Biochemist: The target is a regulatory protein from Thermotogaceae: MFIQITRGVFVNKDRVKAVIPLNSVMAKQMREAANFSNKTLNLTYGAQARTVVITDSGHVFLLGEKVNKVRQKLLKKKEQDQQSH

The starting binder is a nanobody: QVQLQESGGGLVQPGGSLRLSCAASGFTFGDRAMSWVRQAPGEGREWVSDIRWRDIIMFYADSVKGRFTIARDNVKNTLYLLMDSLKSDDTAVYYCARARNPLDIPFNLGIAHWGQGTQVTVSS

The two are predicted to dock like this:
């Protein structure tokens, strides 16, 4: 399931493990590990990073959007599949 | 040694669909970014879509967002572009490309290798 996380960019929601604030200890640790393996992608477009998205393969995205907005996009169940039933 | 060969183009009516394929040889996809780029007659090249880190993240130009889908099959070493709701503005030669910097966005900052292209023509 691909969800738009910013203009023109889609993420496989099924591969998302966590969405956490940039300034958390966990975010720092996960970013360092991902940087070592070249698995980091900066999607802030020059803005200050606020949110870190962690995937099940160890890839990490940095986003300028607030954590709660990103969590609503990526960690909620598909509303089309859930809403009608 | 690196070769990319596109296929699946053709003539289609507006609102129609096509699936483009790009067979790669001389390298395996792995986590490498792969891209589709198009060039209309008399125009410059326009970036269409990237797929990165196997199937984790995909990028689309605004002009094709919601209508095109990029996909890859790492077993067949083949890249796909599924095009739906085609418009006359989509008429172009479509190229499969291996990005120079797989972590860069957008693709048009650099290109390492190109295919020969496949013609897509959308006309009423």
């Amino acid at each position: 399931m691909f969800i738009q996380i910013t203009r023109g960019v889609f993420v496989n929601k099924d591969r998302v493990k966590a969405v956490i604030p940039l300034n958390s200890v966990m975010a720092k640790q996960m970013r360092e590990a991902a940087n070592f393996s070249n698995k980091t992608l900066n999607l802030t477009y020059g803005a200050q990073a606020r949110t870190v998205v962690i995937t099940d393969s160890g890839h990490v995205f940095l986003l300028g959007e607030k954590v709660n907005k990103v969590r609503q996009k990526l960690l909620k169940k598909k509303e089309q599949d859930q809403q009608s039933h | 040694q690196v070769q990319l060969q596109e296929s699946g183009g053709g003539l289609v009516q507006p609102g129609g669909s096509l699936r483009l394929s790009c067979a790669a040889s001389g390298f395996t996809f792995g986590d490498r970014a792969m891209s589709w780029v198009r060039q209309a007659p008399g125009e410059g090249r326009e970036w269409v879509s990237d797929i990165r880190w196997r199937d984790i993240i995909m990028f689309y130009a605004d002009s094709v967002k919601g209508r095109f889908t990029i996909a890859r099959d790492n077993v067949k070493n083949t890249l796909y572009l599924l095009m739906d709701s085609l418009k006359s503005d989509d008429t172009a030669v479509y190229y499969c490309a291996r990005a120079r910097n797989p972590l860069d966005i957008p693709f048009n900052l650099g290109i390492a290798h190109w295919g020969q292209g496949t013609q897509v023509t959308v006309s009423s």

What does the site look like?

Structural biologist: The target's strands supply hydrophobic F2, V9, F10, V11, L41 and F61, alongside polar N12, T55 and H59. R15 sits in a helix, and R7, G8, N38 and L43 in loops. Numbering runs sequentially along each chain, without an antibody scheme. All structures and binding effects here are computed, not measured.

Biochemist: Would changing the binder's D to A at position 55 and I to K at position 56 make binding worse or better?

Structural biologist: Worse, by prediction. These CDR2 changes remove a negative charge and add a positive one. Neither this variant nor the start is placed reliably on the target, so contacts cannot explain it. The start remains the working design.

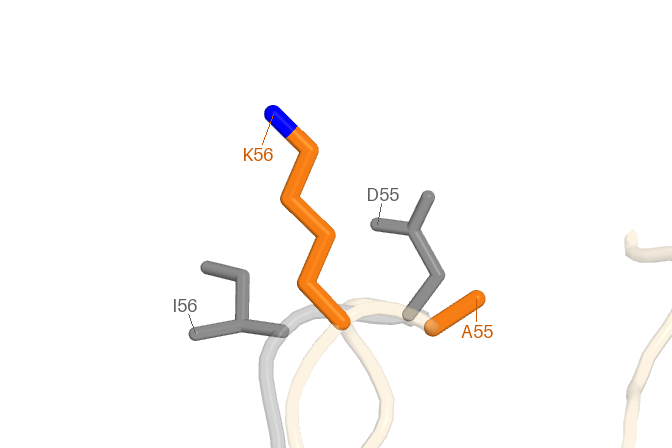
D to A at position 55 and I to K at position 56, old binder overlaid on the new pose, with old side chains gray, new ones orange and target residues, blue elsewhere, too distant to draw. Each close-up shows one of several predicted models, with close polar atoms joined by dashes; some don't hold up in repeat predictions, and the text doesn't count them.

Biochemist: What is the net effect of I to S at position 56 with I to L at position 105?

Structural biologist: A predicted loss. CDR2 trades a hydrophobic side chain for a small polar one while CDR3 swaps isomers. The pose stays uncertain, and neither change is isolated.

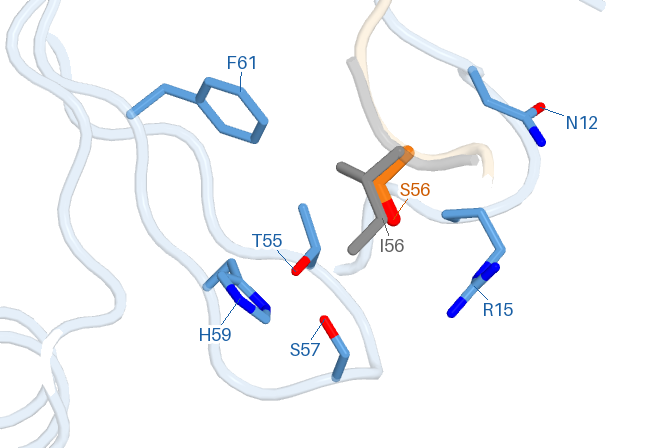
I to S at position 56, with target N12, R15, T55, H59 and F61.

Biochemist: Does W to H at position 53 with I to W at position 57 outperform the working design?

Structural biologist: No, it is predicted to underperform. Bulk moves from one CDR2 position to another, with no dependable pose to show which matters.

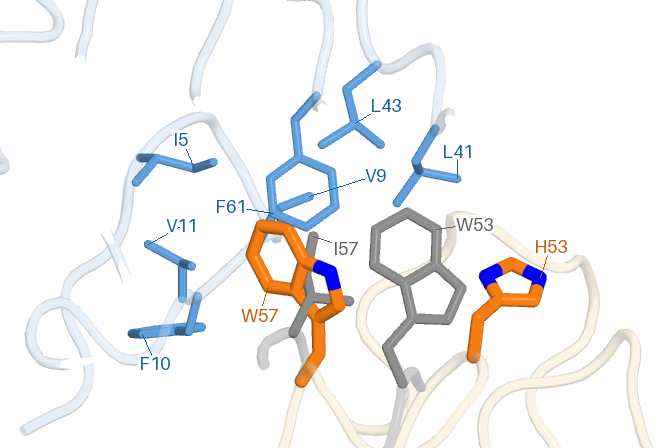
W to H at position 53 and I to W at position 57, with target V9, V11, L41 and F61.

Biochemist: Which way does affinity shift with W to Q at position 53 and I to M at position 56?

Structural biologist: Downward, in the prediction. An aromatic ring and a branched side chain both give way to flexible ones, but their contacts are unresolved.

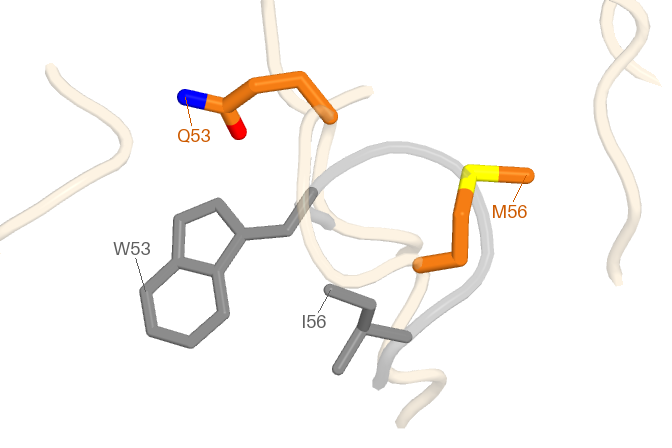
W to Q at position 53 and I to M at position 56, old binder overlaid on the new pose.

Biochemist: If the working design acquires D to M at position 55, where does binding move?

Structural biologist: It is expected to fall. This single change suggests that aspartate's charge or polarity is useful, though the placement is too uncertain to identify a partner.

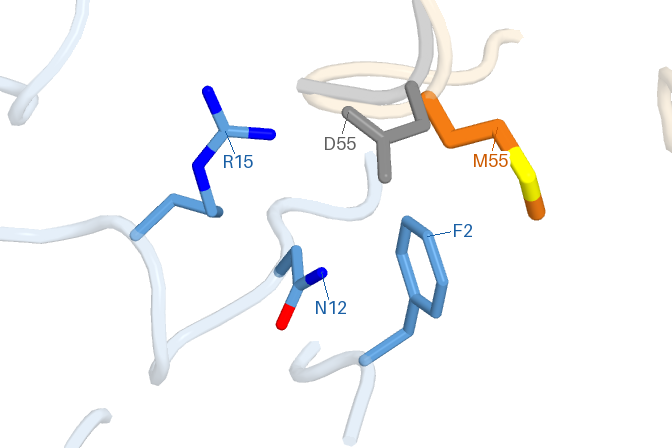
D to M at position 55, with target F2, N12 and R15.

Biochemist: Do D to N at position 31 and F to R at position 59 cost us anything?

Structural biologist: Yes, predicted binding drops. CDR1 loses an acid, and CDR2 exchanges a ring for a positive charge. Without a settled pose, the cause stays open.

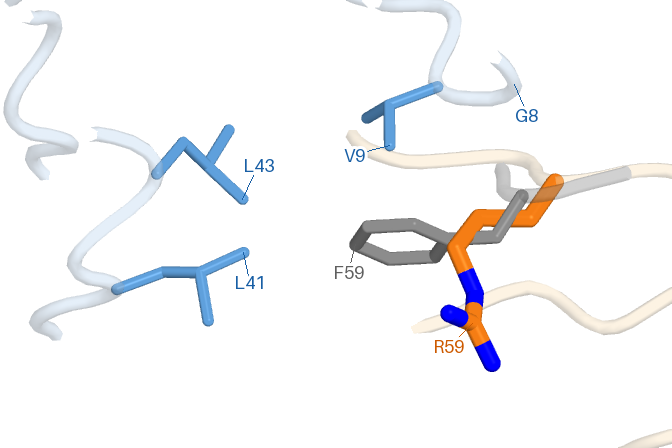
F to R at position 59, with target G8, V9, L41 and L43.

Biochemist: Would M to I at position 58 with I to L at position 105 be worse or better?

Structural biologist: Neither, as modelled. Both changes preserve hydrophobicity and approximate size, and the binder's placement remains unclear. We keep the start.

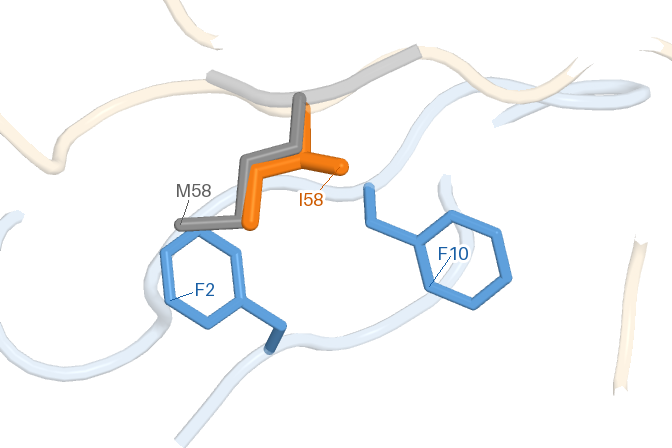
M to I at position 58, with target F2 and F10.

Biochemist: What is the net effect of I to L at position 56?

Structural biologist: A large predicted gain, and this becomes the working design. The pose is now well defined: binder L56 makes a backbone-to-backbone hydrogen bond with target N12 and nestles against target R15, T55, H59 and F61. Leucine branches one carbon farther from the backbone than isoleucine, which may let it fill this pocket without crowding the hydrogen bond.

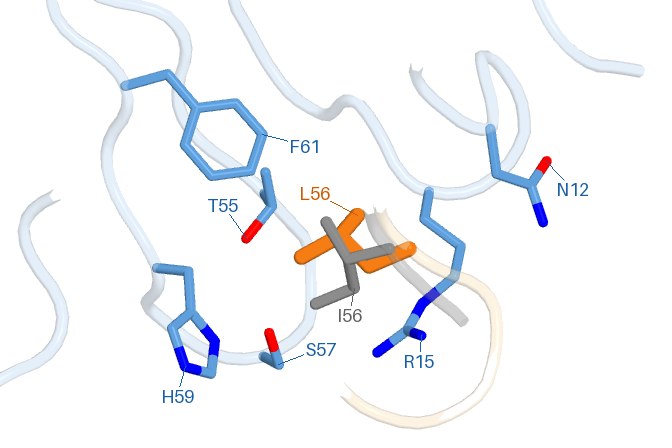
I to L at position 56, with target N12, R15, T55, H59 and F61.

Biochemist: Does I to L at position 105 alone outperform that design?

Structural biologist: No, they are predicted to perform alike, so isoleucine stays. It rests against target L41, which leucine only grazes, and the variant also loses binder L103's contact with target N38. These CDR3 contacts seem to contribute little here.

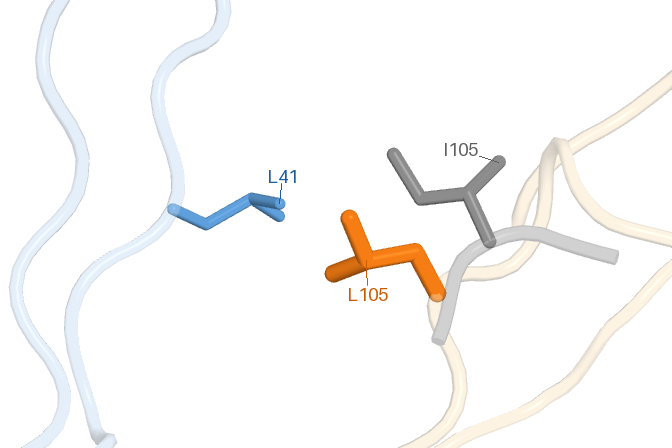
I to L at position 105, with target L41.

Biochemist: Which way do F to T at position 59 and L to T at position 103 shift affinity?

Structural biologist: Predicted affinity drops. Binder F59 lies against target V9 and L41, and binder L103 against target N38; with two threonines, the pose becomes unreliable. Lost hydrophobic surface is a plausible cause, at either position or both.

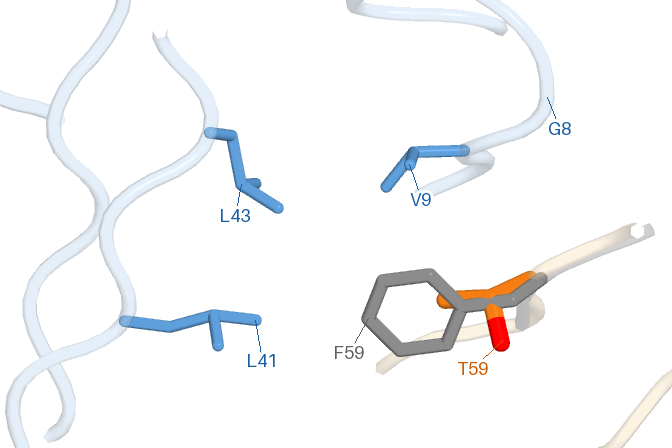
F to T at position 59, with target G8, V9, L41 and L43.

Biochemist: Suppose the working design acquires R to G at position 54 and L to H at position 103. Where does binding go?

Structural biologist: Upward, by prediction, and both changes carry forward. Binder R54 puts a positive charge near the target's positive R15, whereas glycine just brushes that residue. Histidine gives up leucine's contact with target N38 and finds no lasting replacement. Relief of repulsion is the likely explanation, though the pairing prevents firm credit.

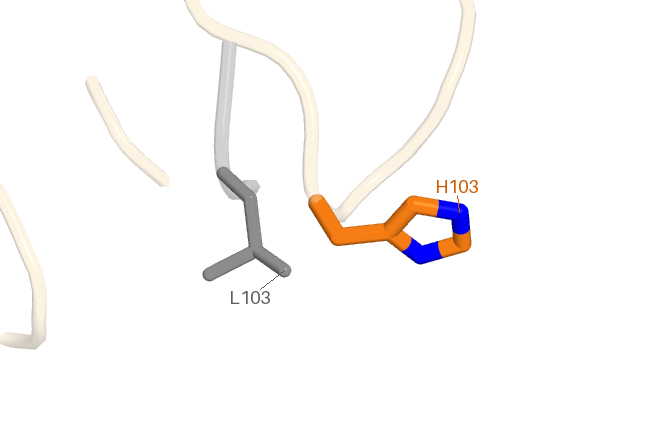
L to H at position 103, old binder overlaid on the new pose.

Biochemist: Does F to Y at position 59 cost anything?

Structural biologist: Yes, a great deal of predicted binding. Tyrosine keeps the contact with target V9 but loses target L41, and the salt bridge from binder D62 to target R7 disappears. The added hydroxyl may be poorly accommodated on this hydrophobic patch, shifting the neighboring framework too.

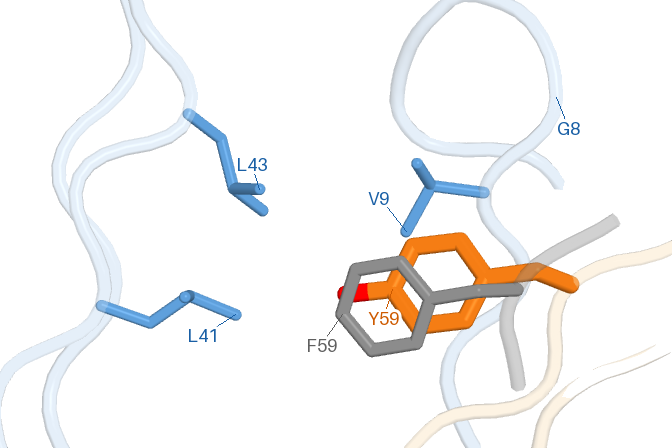
F to Y at position 59, with target G8, V9, L41 and L43.

Biochemist: Would W to L at position 53 make binding worse or better?

Structural biologist: Worse, as computed. Tryptophan covers target L41, H59 and F61 and hydrogen-bonds to that histidine. Leucine retains only the backbone hydrogen bond to target R15 and packing with target H59. Binder L56 also loses target H59, and binder F59 loses target L41. The broad indole ring apparently supports its neighbors as well.

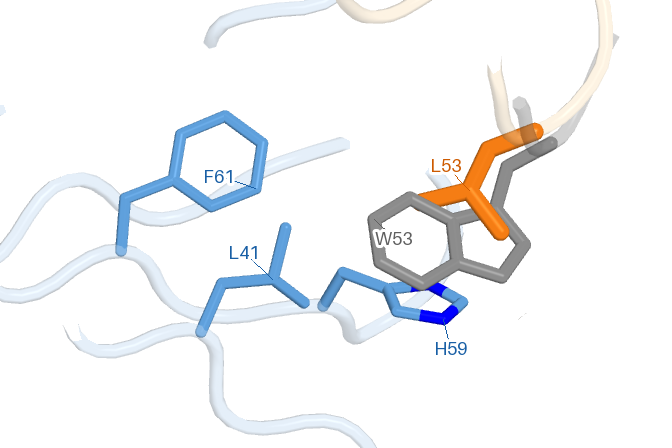
W to L at position 53, with target L41, H59 and F61.

Biochemist: What is the net effect of L to Y at position 56?

Structural biologist: A large predicted loss. Leucine's fit among target R15, T55, H59 and F61 gives way to an uncertain pose. The pocket is probably too tight for tyrosine's ring.

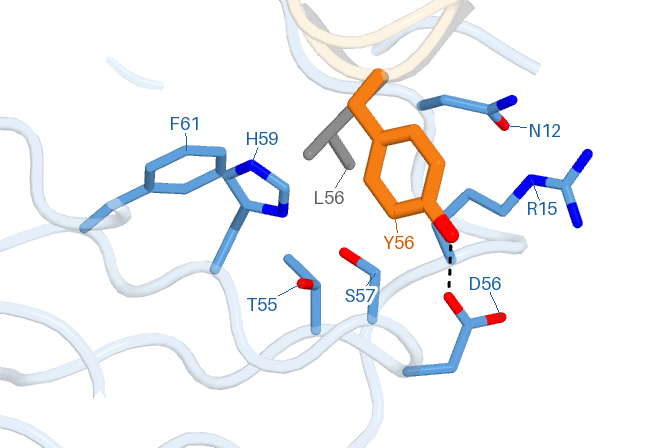
L to Y at position 56, with target N12, R15, T55, H59 and F61.

Biochemist: Does R to A at position 32 with H to L at position 103 outperform the working design?

Structural biologist: Yes, it is predicted to, and both changes are kept. Restoring leucine recovers the contact with target N38, although binder F59 loses target L41. At position 32 in CDR1, neither residue touches the target consistently. The gain could come from the restored packing, the reduced positive charge, or both.

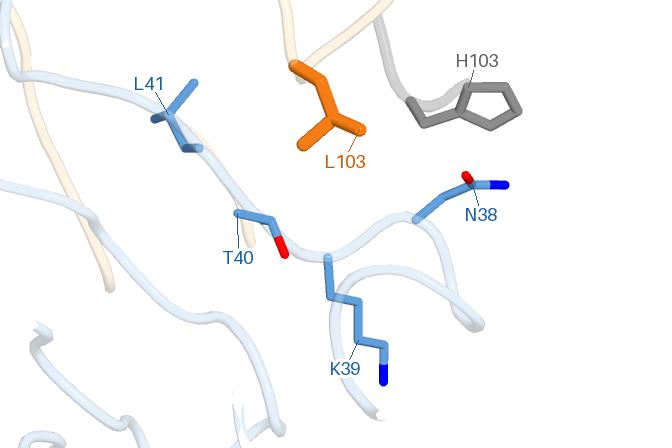
H to L at position 103, old binder overlaid on the new pose, with target N38, K39, T40 and L41.

Biochemist: Which way does affinity shift with D to S at position 55 and L to F at position 103?

Structural biologist: Sharply downward, in the prediction. Binder D55 hydrogen-bonds to target N12 and forms a salt bridge with target R15, while binder L103 meets target N38. The variant cannot be placed reliably. Serine cannot supply that charge, which may explain the drop, but the bulkier phenylalanine could contribute.

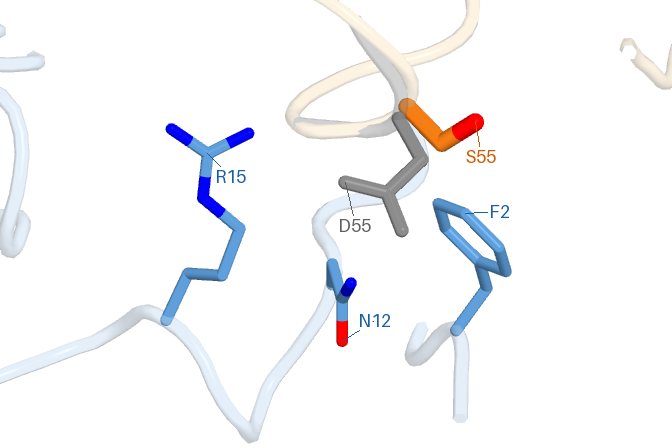
D to S at position 55, with target F2, N12 and R15.

Biochemist: If we take W to L at position 53 with D to N at position 55, where does binding move?

Structural biologist: Far downward, as modelled. Leucine again loses target L41 and F61 and the hydrogen bond to target H59, which binder L56 also stops touching. Asparagine keeps the backbone hydrogen bond to target N12 but loses the other, and the salt bridge with target R15 becomes a hydrogen bond. Leucine alone costs less in an earlier working design, suggesting that aspartate's charge matters.

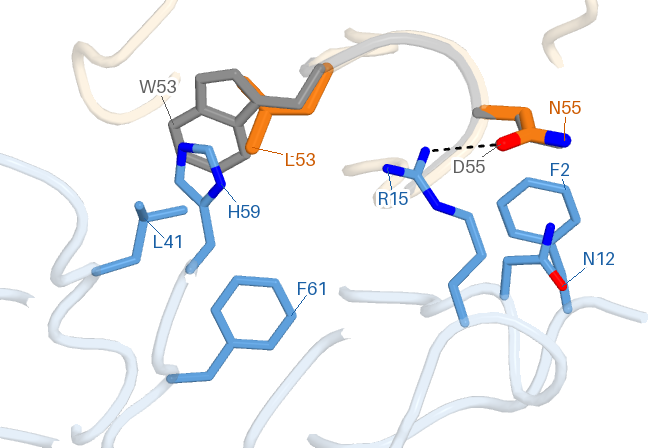
W to L at position 53 and D to N at position 55, with target N12, R15, L41, H59 and F61.

Biochemist: Do L to Y at position 56 and M to W at position 58 cost us anything?

Structural biologist: Yes, predicted binding falls steeply, and the pose becomes doubtful. In the working design, binder L56 fills its pocket, while binder M58 lies against target F2 and F10 and pairs with the latter's backbone. Tyrosine at position 56 is very damaging alone, so tryptophan's share is unknown.

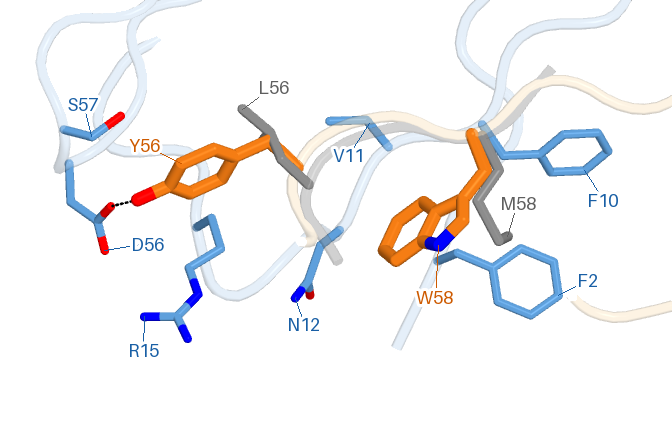
L to Y at position 56 and M to W at position 58, with target F2, F10, N12 and R15.

Biochemist: Which design comes out best overall?

Structural biologist: The one carrying R to A at position 32, R to G at position 54 and I to L at position 56, with position 103 back at leucine. It has a confidently modelled interface and is predicted to bind far better than the start: QVQLQESGGGLVQPGGSLRLSCAASGFTFGDAAMSWVRQAPGEGREWVSDIRWGDLIMFYADSVKGRFTIARDNVKNTLYLLMDSLKSDDTAVYYCARARNPLDIPFNLGIAHWGQGTQVTVSS

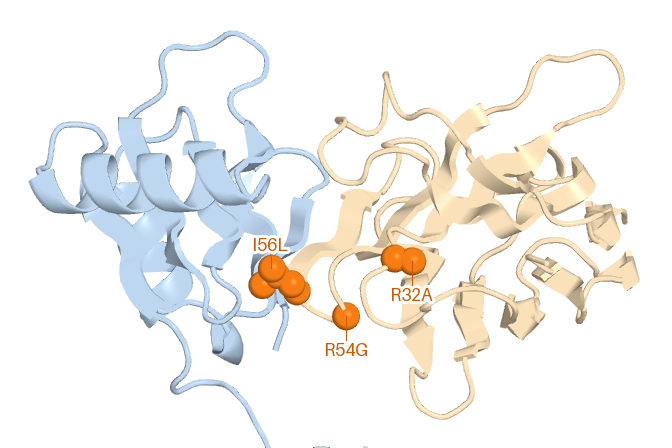
The whole final complex, target pale blue and binder pale orange, with side chains that differ from the start as orange spheres.

Biochemist: So what does this target want from a binder?

Structural biologist: The predictions favor CDR2 and the adjoining framework running along a target strand, with the backbones of binder L56, M58 and Y60 bonded to target N12, F10 and G8, respectively. The clearest side-chain preferences are leucine at position 56 for the pocket, tryptophan at 53 across target L41, H59 and F61, aspartate at 55 beside target N12 and R15, and phenylalanine at 59 against target V9 and L43.

Binder I57, M58 and L103 add packing, and binder D62 pairs with target R7, though no variant isolates their contributions. The predictions argue against isoleucine at binder position 56, tyrosine at 56 or 59, a smaller residue at 53 and a neutral one at 55. More tentatively, they favor keeping positive charge off position 54, beside the target's R15.